# Reshaping a minibinder against a UpxY antiterminator

The surface this binder covers is a patchwork of helix, loop and strand, mixing oily side chains with charged ones. It belongs to a UpxY family transcription antiterminator from Pedobacter, and the sequence may represent just one domain.

Target: MIDNSYKWYPVYTRSRAEKKAYQELIRKNITAYIPLKKELKQWSDRKKIVEEPLIKSYLFVYISAKEHSEVLMTNGIARFLYFSGQITSMPEKQIENLKLLLATDAELEVFDYQINPGEKVIIKAGPFKDMVAELVSFQNKQRIILRLDNMGFAIQINTSMAFVEPLH

Starting binder, 88 residues: QDLDFNKLLGKSGDKKEIIVAYFLKSAKEEGIKTREELYEAFKKFIKEMAELGLLNKKYGKEVSEELYKELLEIFEKYVDDYLKKVNQ

Structure prediction before any mutation:
Amino acid sequence: MIDNSYKWYPVYTRSRAEKKAYQELIRKNITAYIPLKKELKQWSDRKKIVEEPLIKSYLFVYISAKEHSEVLMTNGIARFLYFSGQITSMPEKQIENLKLLLATDAELEVFDYQINPGEKVIIKAGPFKDMVAELVSFQNKQRIILRLDNMGFAIQINTSMAFVEPLH
Amino acid sequence: QDLDFNKLLGKSGDKKEIIVAYFLKSAKEEGIKTREELYEAFKKFIKEMAELGLLNKKYGKEVSEELYKELLEIFEKYVDDYLKKVNQ
């Protein structure tokens, strides 16, 4: 259920429609975000940097109940994402962290399957200072991840363990 | 009063504006209230990102003076509004 407050909501798009749906939402003056990562593509006789969806078939909208129907009527939008049978919002901090990471050249790895919960940690230094993450043990390695709880994805962040402290 | 960093971050597809918006939000949370401190914090923030390889172009190119000037130009658009908001 979308209420009268503005919140971030994940939206599922039709295959390969992420960028077009984003552009139409922006044209309608609806606040949206599409996570894009840089990829180096080989063209004939040169290399080109392109931006592709980090998480295929998803984008995010910052809306209230007033924009709900307009989002659904946008070409390329299939539906809102449901969690436990309900439309549920994303924590604003998760979206902010994702935007910052993807605005940089940080190396990221996306996991689209379940990783066991780990200890909450906070980054204490550098440009990601105050970012809250999780320290997990996965595939015989300790990893720092950002979990997108309502979507079933996790994003590994490559950062120094020296910058990371337990969050209490 | 209504420099809403969430809306700024949401409406911008420009990565440079996202970086600056994030910096300004962080500076406000740290309680930075003077122009001098804000400029010093911004310079330090950009330097730290560059040292960690977060602003480097692929194929080993360093952060260019052009990129720094672009980030500074965006930052300077918001300095007066920031200082007004945090000092009201």
């Amino acid at each position: 259920m979308i209420d009268n407050s503005y919140k971030w909501y994940p939206v599922y798009t039709r295959s390969r429609a992420e960028k077009k749906a984003y552009q139409e939402l922006i044209r309608k003056n609806i606040t949206a975000y599409i996570p894009l990562k840089k990829e180096l593509k080989q063209w004939s006789d040169r290399k080109k940097i392109v931006e592709e969806p980090l998480i295929k078939s998803y984008l995010f909208v910052y809306i209230s109940a007033k924009e709900h129907s307009e989002v659904l009527m946008t070409n390329g939008i299939a539906r809102f994402l449901y969690f436990s049978g309900q439309i549920t919002s994303m924590p604003e901090k998760q979206i902010e962290n994702l935007k910052l990471l993807l605005a940089t050249d940080a190396e990221l790895e996306v996991f689209d399957y379940q990783i066991n919960p780990g200890e909450k940690v906070i980054i204490k230094a550098g440009p990601f200072k105050d970012m809250v993450a999780e320290l997990v043990s996965f595939q015989n390695k300790q990893r720092i991840i950002l979990r997108l709880d309502n979507m079933g994805f996790a994003i590994q962040i490559n950062t120094s363990m020296a910058f990371v402290e337990p969050l209490h | 009063q209504d420099l809403d960093f969430n809306k700024l971050l949401g409406k911008s597809g420009d990565k440079k504006e996202i970086i600056v918006a994030y910096f300004l939000k962080s500076a406000k949370e740290e309680g930075i209230k003077t122009r001098e401190e804000l400029y010093e914090a911004f310079k330090k923030f950009i330097k730290e990102m560059a040292e960690l390889g977060l602003l480097n172009k692929k194929y080993g190119k360093e952060v260019s003076e052009e990129l720094y000037k672009e980030l500074l130009e965006i930052f300077e658009k918001y300095v007066d509004d920031y200082l007004k908001k945090v000092n009201q």

All structures and binding effects here come from computation, not experiment. In each round, a script mutates the current lead, which at first is the starting binder.

## Round 1: K to N at position 11

The starting binder has no reliable placement on the target, so its loop residue K11 has no known partners. The mutation is predicted to be neutral and is set aside. The shorter, uncharged side chain leaves the placement unresolved.

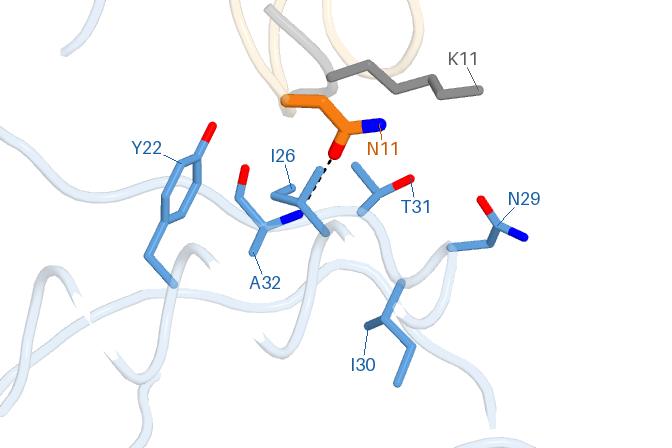
K to N at position 11 near target Y22, I26 and T31, with the old side chain gray, the new one orange and target residues blue. Throughout, dashed lines are the polar contacts of just the one model drawn; a bond that most other predictions lack is treated as absent in the text.

## Round 2: N to Y at 6, I to V at 18, E to M at 30

These binder residues, in helices 1 and 2, likewise lack known partners. The variant scores about level with the current lead, which stays. Extra hydrophobic surface at 6 and 30 brings no convincing complex.

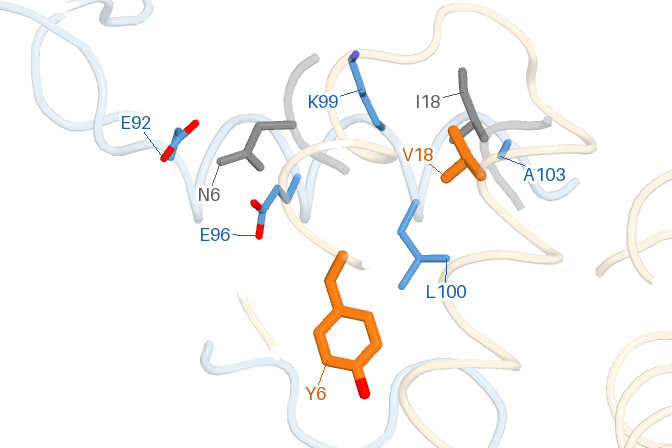
N to Y at 6 and I to V at 18, with target E96, K99 and A103.

## Round 3: Y to N at 22, E to L at 48, L to P at 52

Binder Y22 sits in helix 2, E48 and L52 in helix 3, none with established contacts. The predicted effect is negative, and the trio is dropped. Proline may disturb helix 3, but the placement stays uncertain and no mutation is isolated.

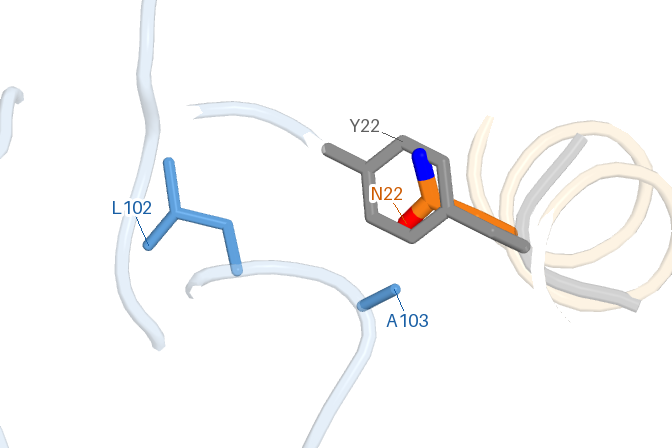
Y to N at 22 near target L102 and A103, with the old binder overlaid on the new pose.

## Round 4: L to R at position 8

Binder L8, in helix 1, has no assignable contacts. Arginine is predicted to be tolerated, without gain, and is not kept. The added charge alone does not settle the binder.

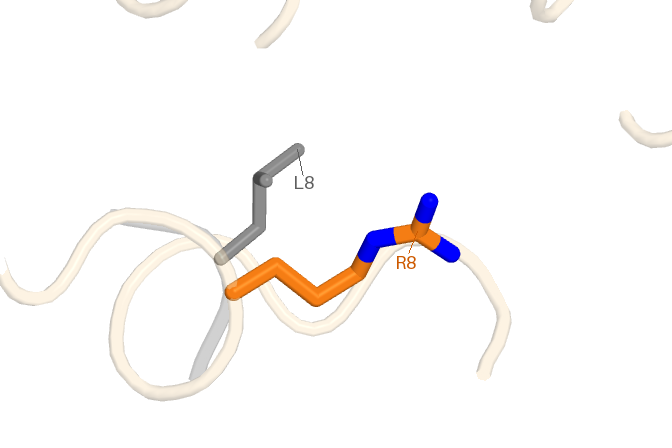
L to R at 8, with no target residue close enough to draw.

## Round 5: I to L at 18, L to H at 52, Y to V at 59

The mutations fall in binder helices 2 and 3 and the following loop, again without known partners. The score hardly moves, so the current lead stands. No trustworthy interface emerges.

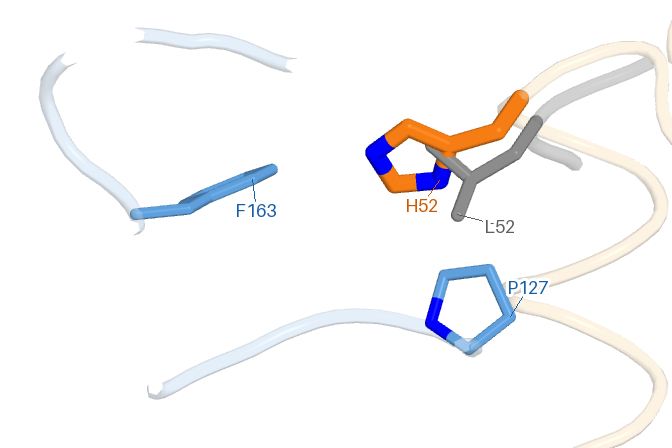
L to H at 52, with target P127 and F163.

## Round 6: N to W at 6, L to F at 9

Two helix 1 residues with undefined contacts become aromatic. The pair is predicted to be neutral and is left behind. Binder W6 does lie against target E96 and K99, hydrogen bonding to E96, while F9 finds no lasting partner. Contacts alone evidently guarantee no gain.

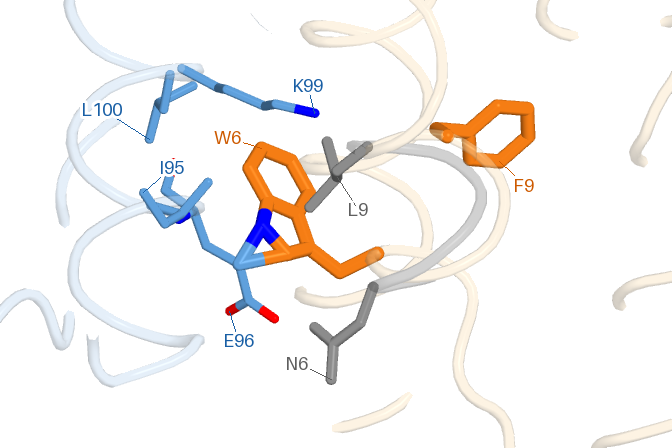
N to W at 6 and L to F at 9 near target E96 and K99, with the old binder overlaid on the new pose.

## Round 7: L to R at 8, K to N at 11, L to F at 52

Two earlier mutations return alongside a new one in helix 3, all at positions without established contacts. The combination is predicted to be beneficial and becomes the current lead.

Binder N11 nestles against target Y22, Y33 and I34 and hydrogen bonds to the I34 backbone. Binder F52 covers target G126, P127 and F163, a nonpolar patch well suited to a flat ring. R8 has no regular partner. The mutations at 8 and 11 were each neutral alone, which points toward F52, although they may all cooperate.

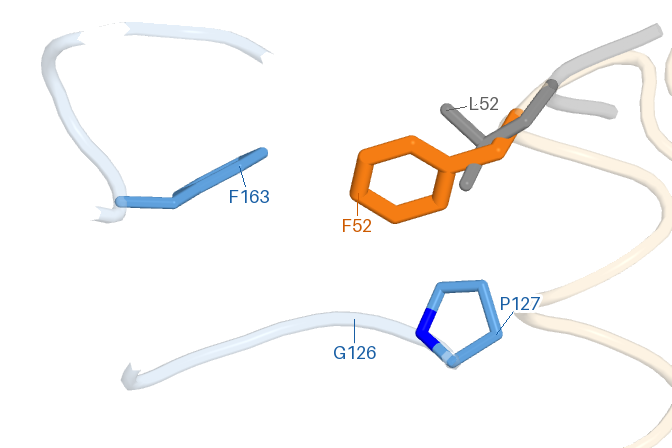
L to F at 52, with target G126, P127 and F163.

## Round 8: K to F at position 7

Binder K7, in helix 1, only grazes target T31 and Y62. Phenylalanine scores above the current lead and is carried forward.

The ring rests on target E96, and its backbone hydrogen bonds to target K99. Binder R8 now leans on target Y62 and forms a salt bridge with E92. The mutation probably helps by seating helix 1 better, despite bringing binder D4 near the similarly negative E96.

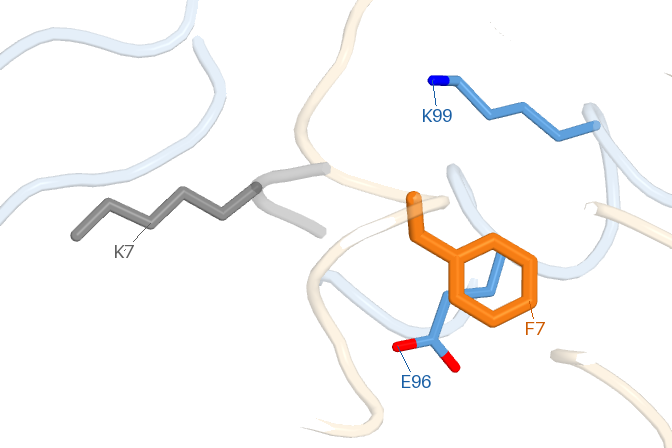
K to F at 7 near target E96 and K99, with the old binder overlaid on the new pose.

## Round 9: I to D at 18, L to D at 55

Binder I18 presses against target K99 and A103, while the loop residue L55 brushes target D105. The pair is predicted to be severely damaging and is discarded.

The binder loses its defined placement. Burying a charge at 18 is probably costly, and an acid at 55 could repel D105. Either may be responsible.

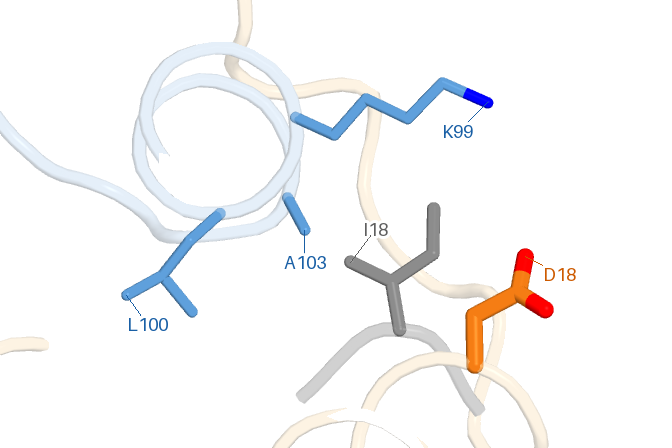
I to D at 18 near target K99, L100 and A103, with the variant overlaid on the earlier pose.

## Round 10: S to K at 12, E to K at 30

Binder S12, in a loop, skims target Y22. Binder E30 forms a salt bridge with target K129 but also sits near the negative D130. The predicted effect is positive, and both lysines stay.

Binder K30 pairs with D130, turning repulsion into attraction, while K12 lightly touches target Y22 and I26. The binder's own Y22 gains contact with target E96 and a hydrogen bond to N97. The charge reversal may help, but it is not tested alone.

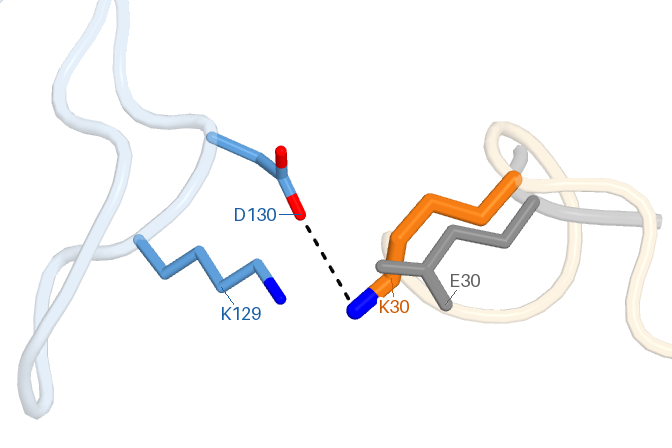
E to K at 30, with target K129 and D130.

## Round 11: A to L at position 21

Binder A21, in helix 2, makes no sustained target contact. Leucine is predicted to be deleterious, so alanine remains. L21 does not engage the target either, and the contacts leave the loss unexplained. Crowding within the binder is one possibility.

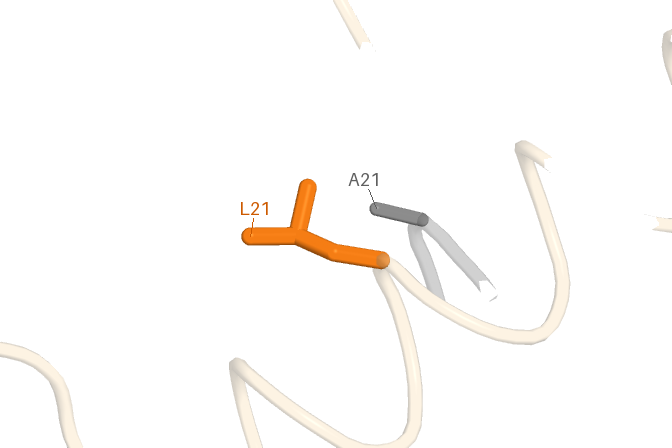
A to L at 21, with no target residue close enough to draw.

## Round 12: N to I at 6, E to K at 40, G to K at 60

These residues, in helix 1, helix 3 and a loop, have no regular target partners. Together the mutations are predicted to be advantageous, giving a new current lead.

The replacements also stay off the target, so any benefit is presumably indirect. Binder F45 gains contact with target P127. The salt bridge from binder K30 to target D130 disappears, suggesting it is dispensable.

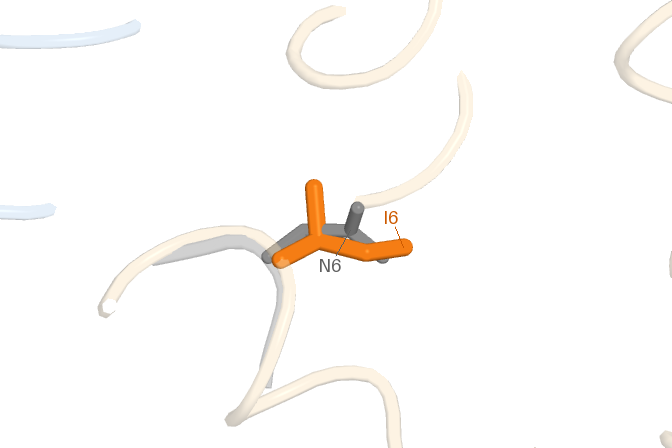
N to I at 6, with no target residue close enough to draw.

## Round 13: F to E at 5, L to Q at 9, K to E at 47

None of these helical binder residues consistently reaches the target. The variant scores roughly the same and is not adopted. Binder Q9 grazes target T31 and the K30 salt bridge returns, to no evident advantage.

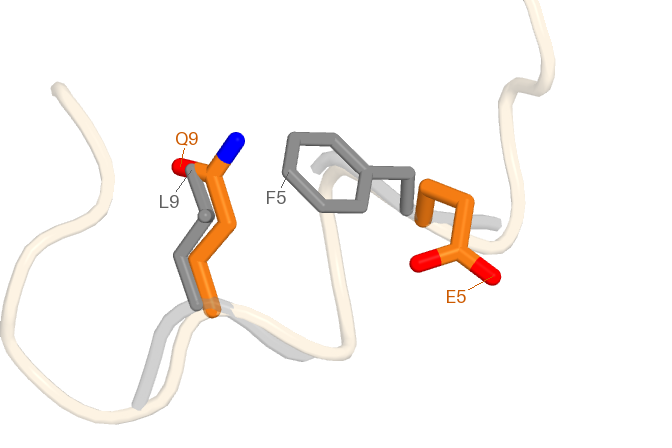
F to E at 5 and L to Q at 9, with no target residue close enough to draw.

## Round 14: R to A at 8, I to A at 18, I to V at 19

Binder R8 engages target Y62 and E92, I18 contacts K99 and A103, and I19 contacts A103 and T104. The variant falls far below the current lead and is rejected.

No dependable placement survives. Shortening all three side chains likely strips away both polar anchoring and close packing, though their shares cannot be separated.

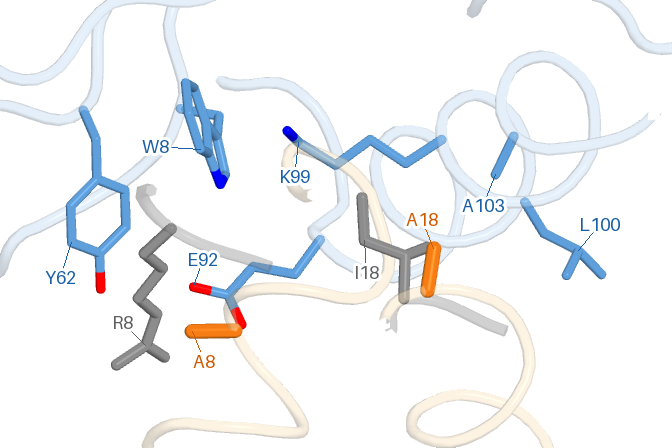
R to A at 8 and I to A at 18 near target Y62, E92, K99 and A103, with the variant overlaid on the earlier pose.

## Round 15: L to P at position 55

Binder L55 makes only glancing contact with target D105. Proline has a negative predicted effect and is not retained.

P55 has no stable partner, and neighboring L54 loses its contact with target T104 and its backbone hydrogen bond to D105. Binder M49 also leaves T104. Proline's rigid ring probably reshapes the loop, and new salt bridges elsewhere do not compensate.

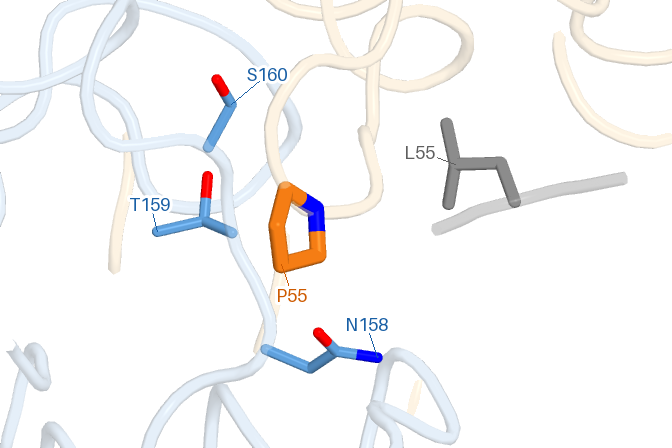
L to P at 55 near target N158, T159 and S160, with the old binder overlaid on the new pose.

## Round 16: R to F at 8, N to L at 11, K to Y at 58

Binder R8 hydrogen bonds to target Y62 and pairs with E92, N11 hydrogen bonds to target Y22 and I34, and K58 has no steady partner. The set is predicted to be damaging, leaving the current lead in place.

The binder shifts. Its F8 holds nothing, L11 moves to target W8, T31 and Y62, and Y58 meets target K38, L40 and I49. These greasier contacts seem a poor trade for polar ones that fix the orientation.

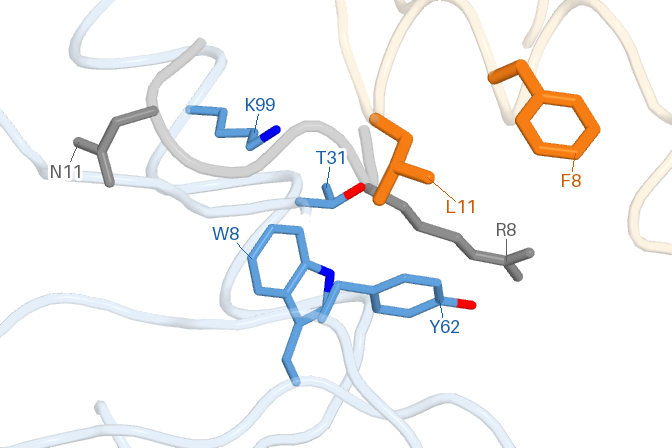
R to F at 8 and N to L at 11 near target W8, T31, Y62 and K99, with the old binder overlaid on the new pose.

## Round 17: F to Y at 7, F to Y at 52

Binder F7 lies against target E96 and K99, and F52 against G126, P127 and F163. Adding a hydroxyl to each ring is predicted to be strongly deleterious, so both phenylalanines remain.

Binder Y7 loses K99, Y52 loses F163, and binder Y22 lets go of target E96 and N97. One or both sites may lack room or a partner for a hydroxyl.

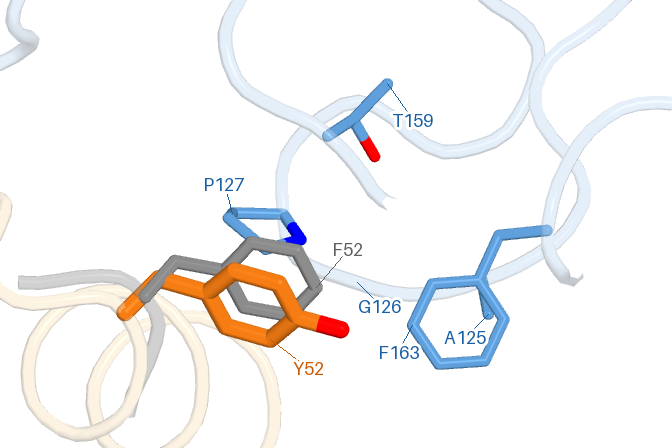
F to Y at 52, with target G126, P127 and F163.

## Round 18: K to E at 47, K to E at 85

These binder lysines, in helices 3 and 4, have no persistent target contacts. Reversing their charges is predicted to be neutral, and the current lead is unchanged. The glutamates stay clear too, which likely explains the indifference.

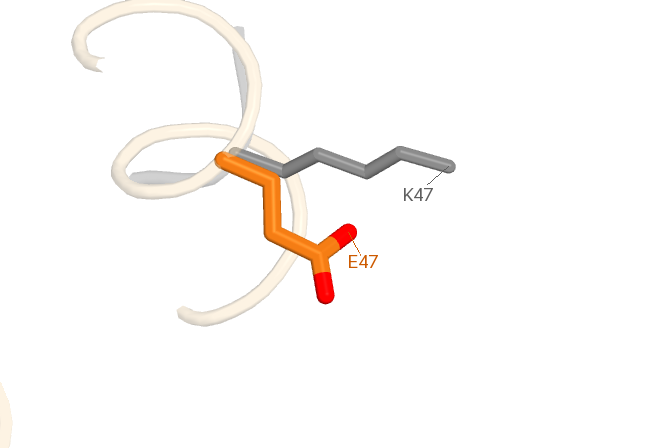
K to E at 47, with no target residue close enough to draw.

## What this target wants

The best design is the one from round 12, combining the mutations of rounds 7, 8, 10 and 12. It scores far above the start, with a confidently modelled interface.

Final binder: QDLDFIFRLGNKGDKKEIIVAYFLKSAKEKGIKTREELYKAFKKFIKEMAEFGLLNKKYKKEVSEELYKELLEIFEKYVDDYLKKVNQ

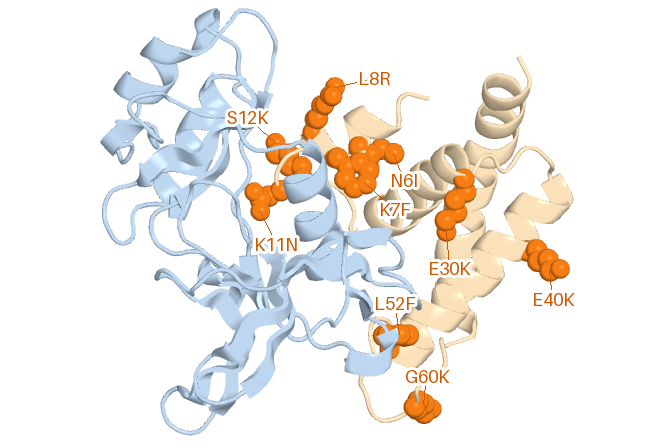
The final complex, with the target pale blue, the binder pale orange and side chains that differ from the start as orange spheres.

The predictions favor hydrophobic coverage of two neighboring regions. Along the target's E96 to T104 stretch, the binder supplies F7, I18, I19 and the ring of Y22. Around target P127, it supplies F45, M49, F52 and L54.

They also favor well-placed polar groups: binder R8 for target Y62 and E92, N11 for the I34 backbone, and Y22 for N97. Binder K25 adds a salt bridge to target E96, and the L54 backbone bonds to D105.

Predicted losses argue against proline at binder position 55 and leucine at 21. From grouped mutations, they also caution against acids at 18 and 55, smaller side chains at 8, 18 and 19, nonpolar replacements at 8 and 11, and tyrosines at 7 and 52.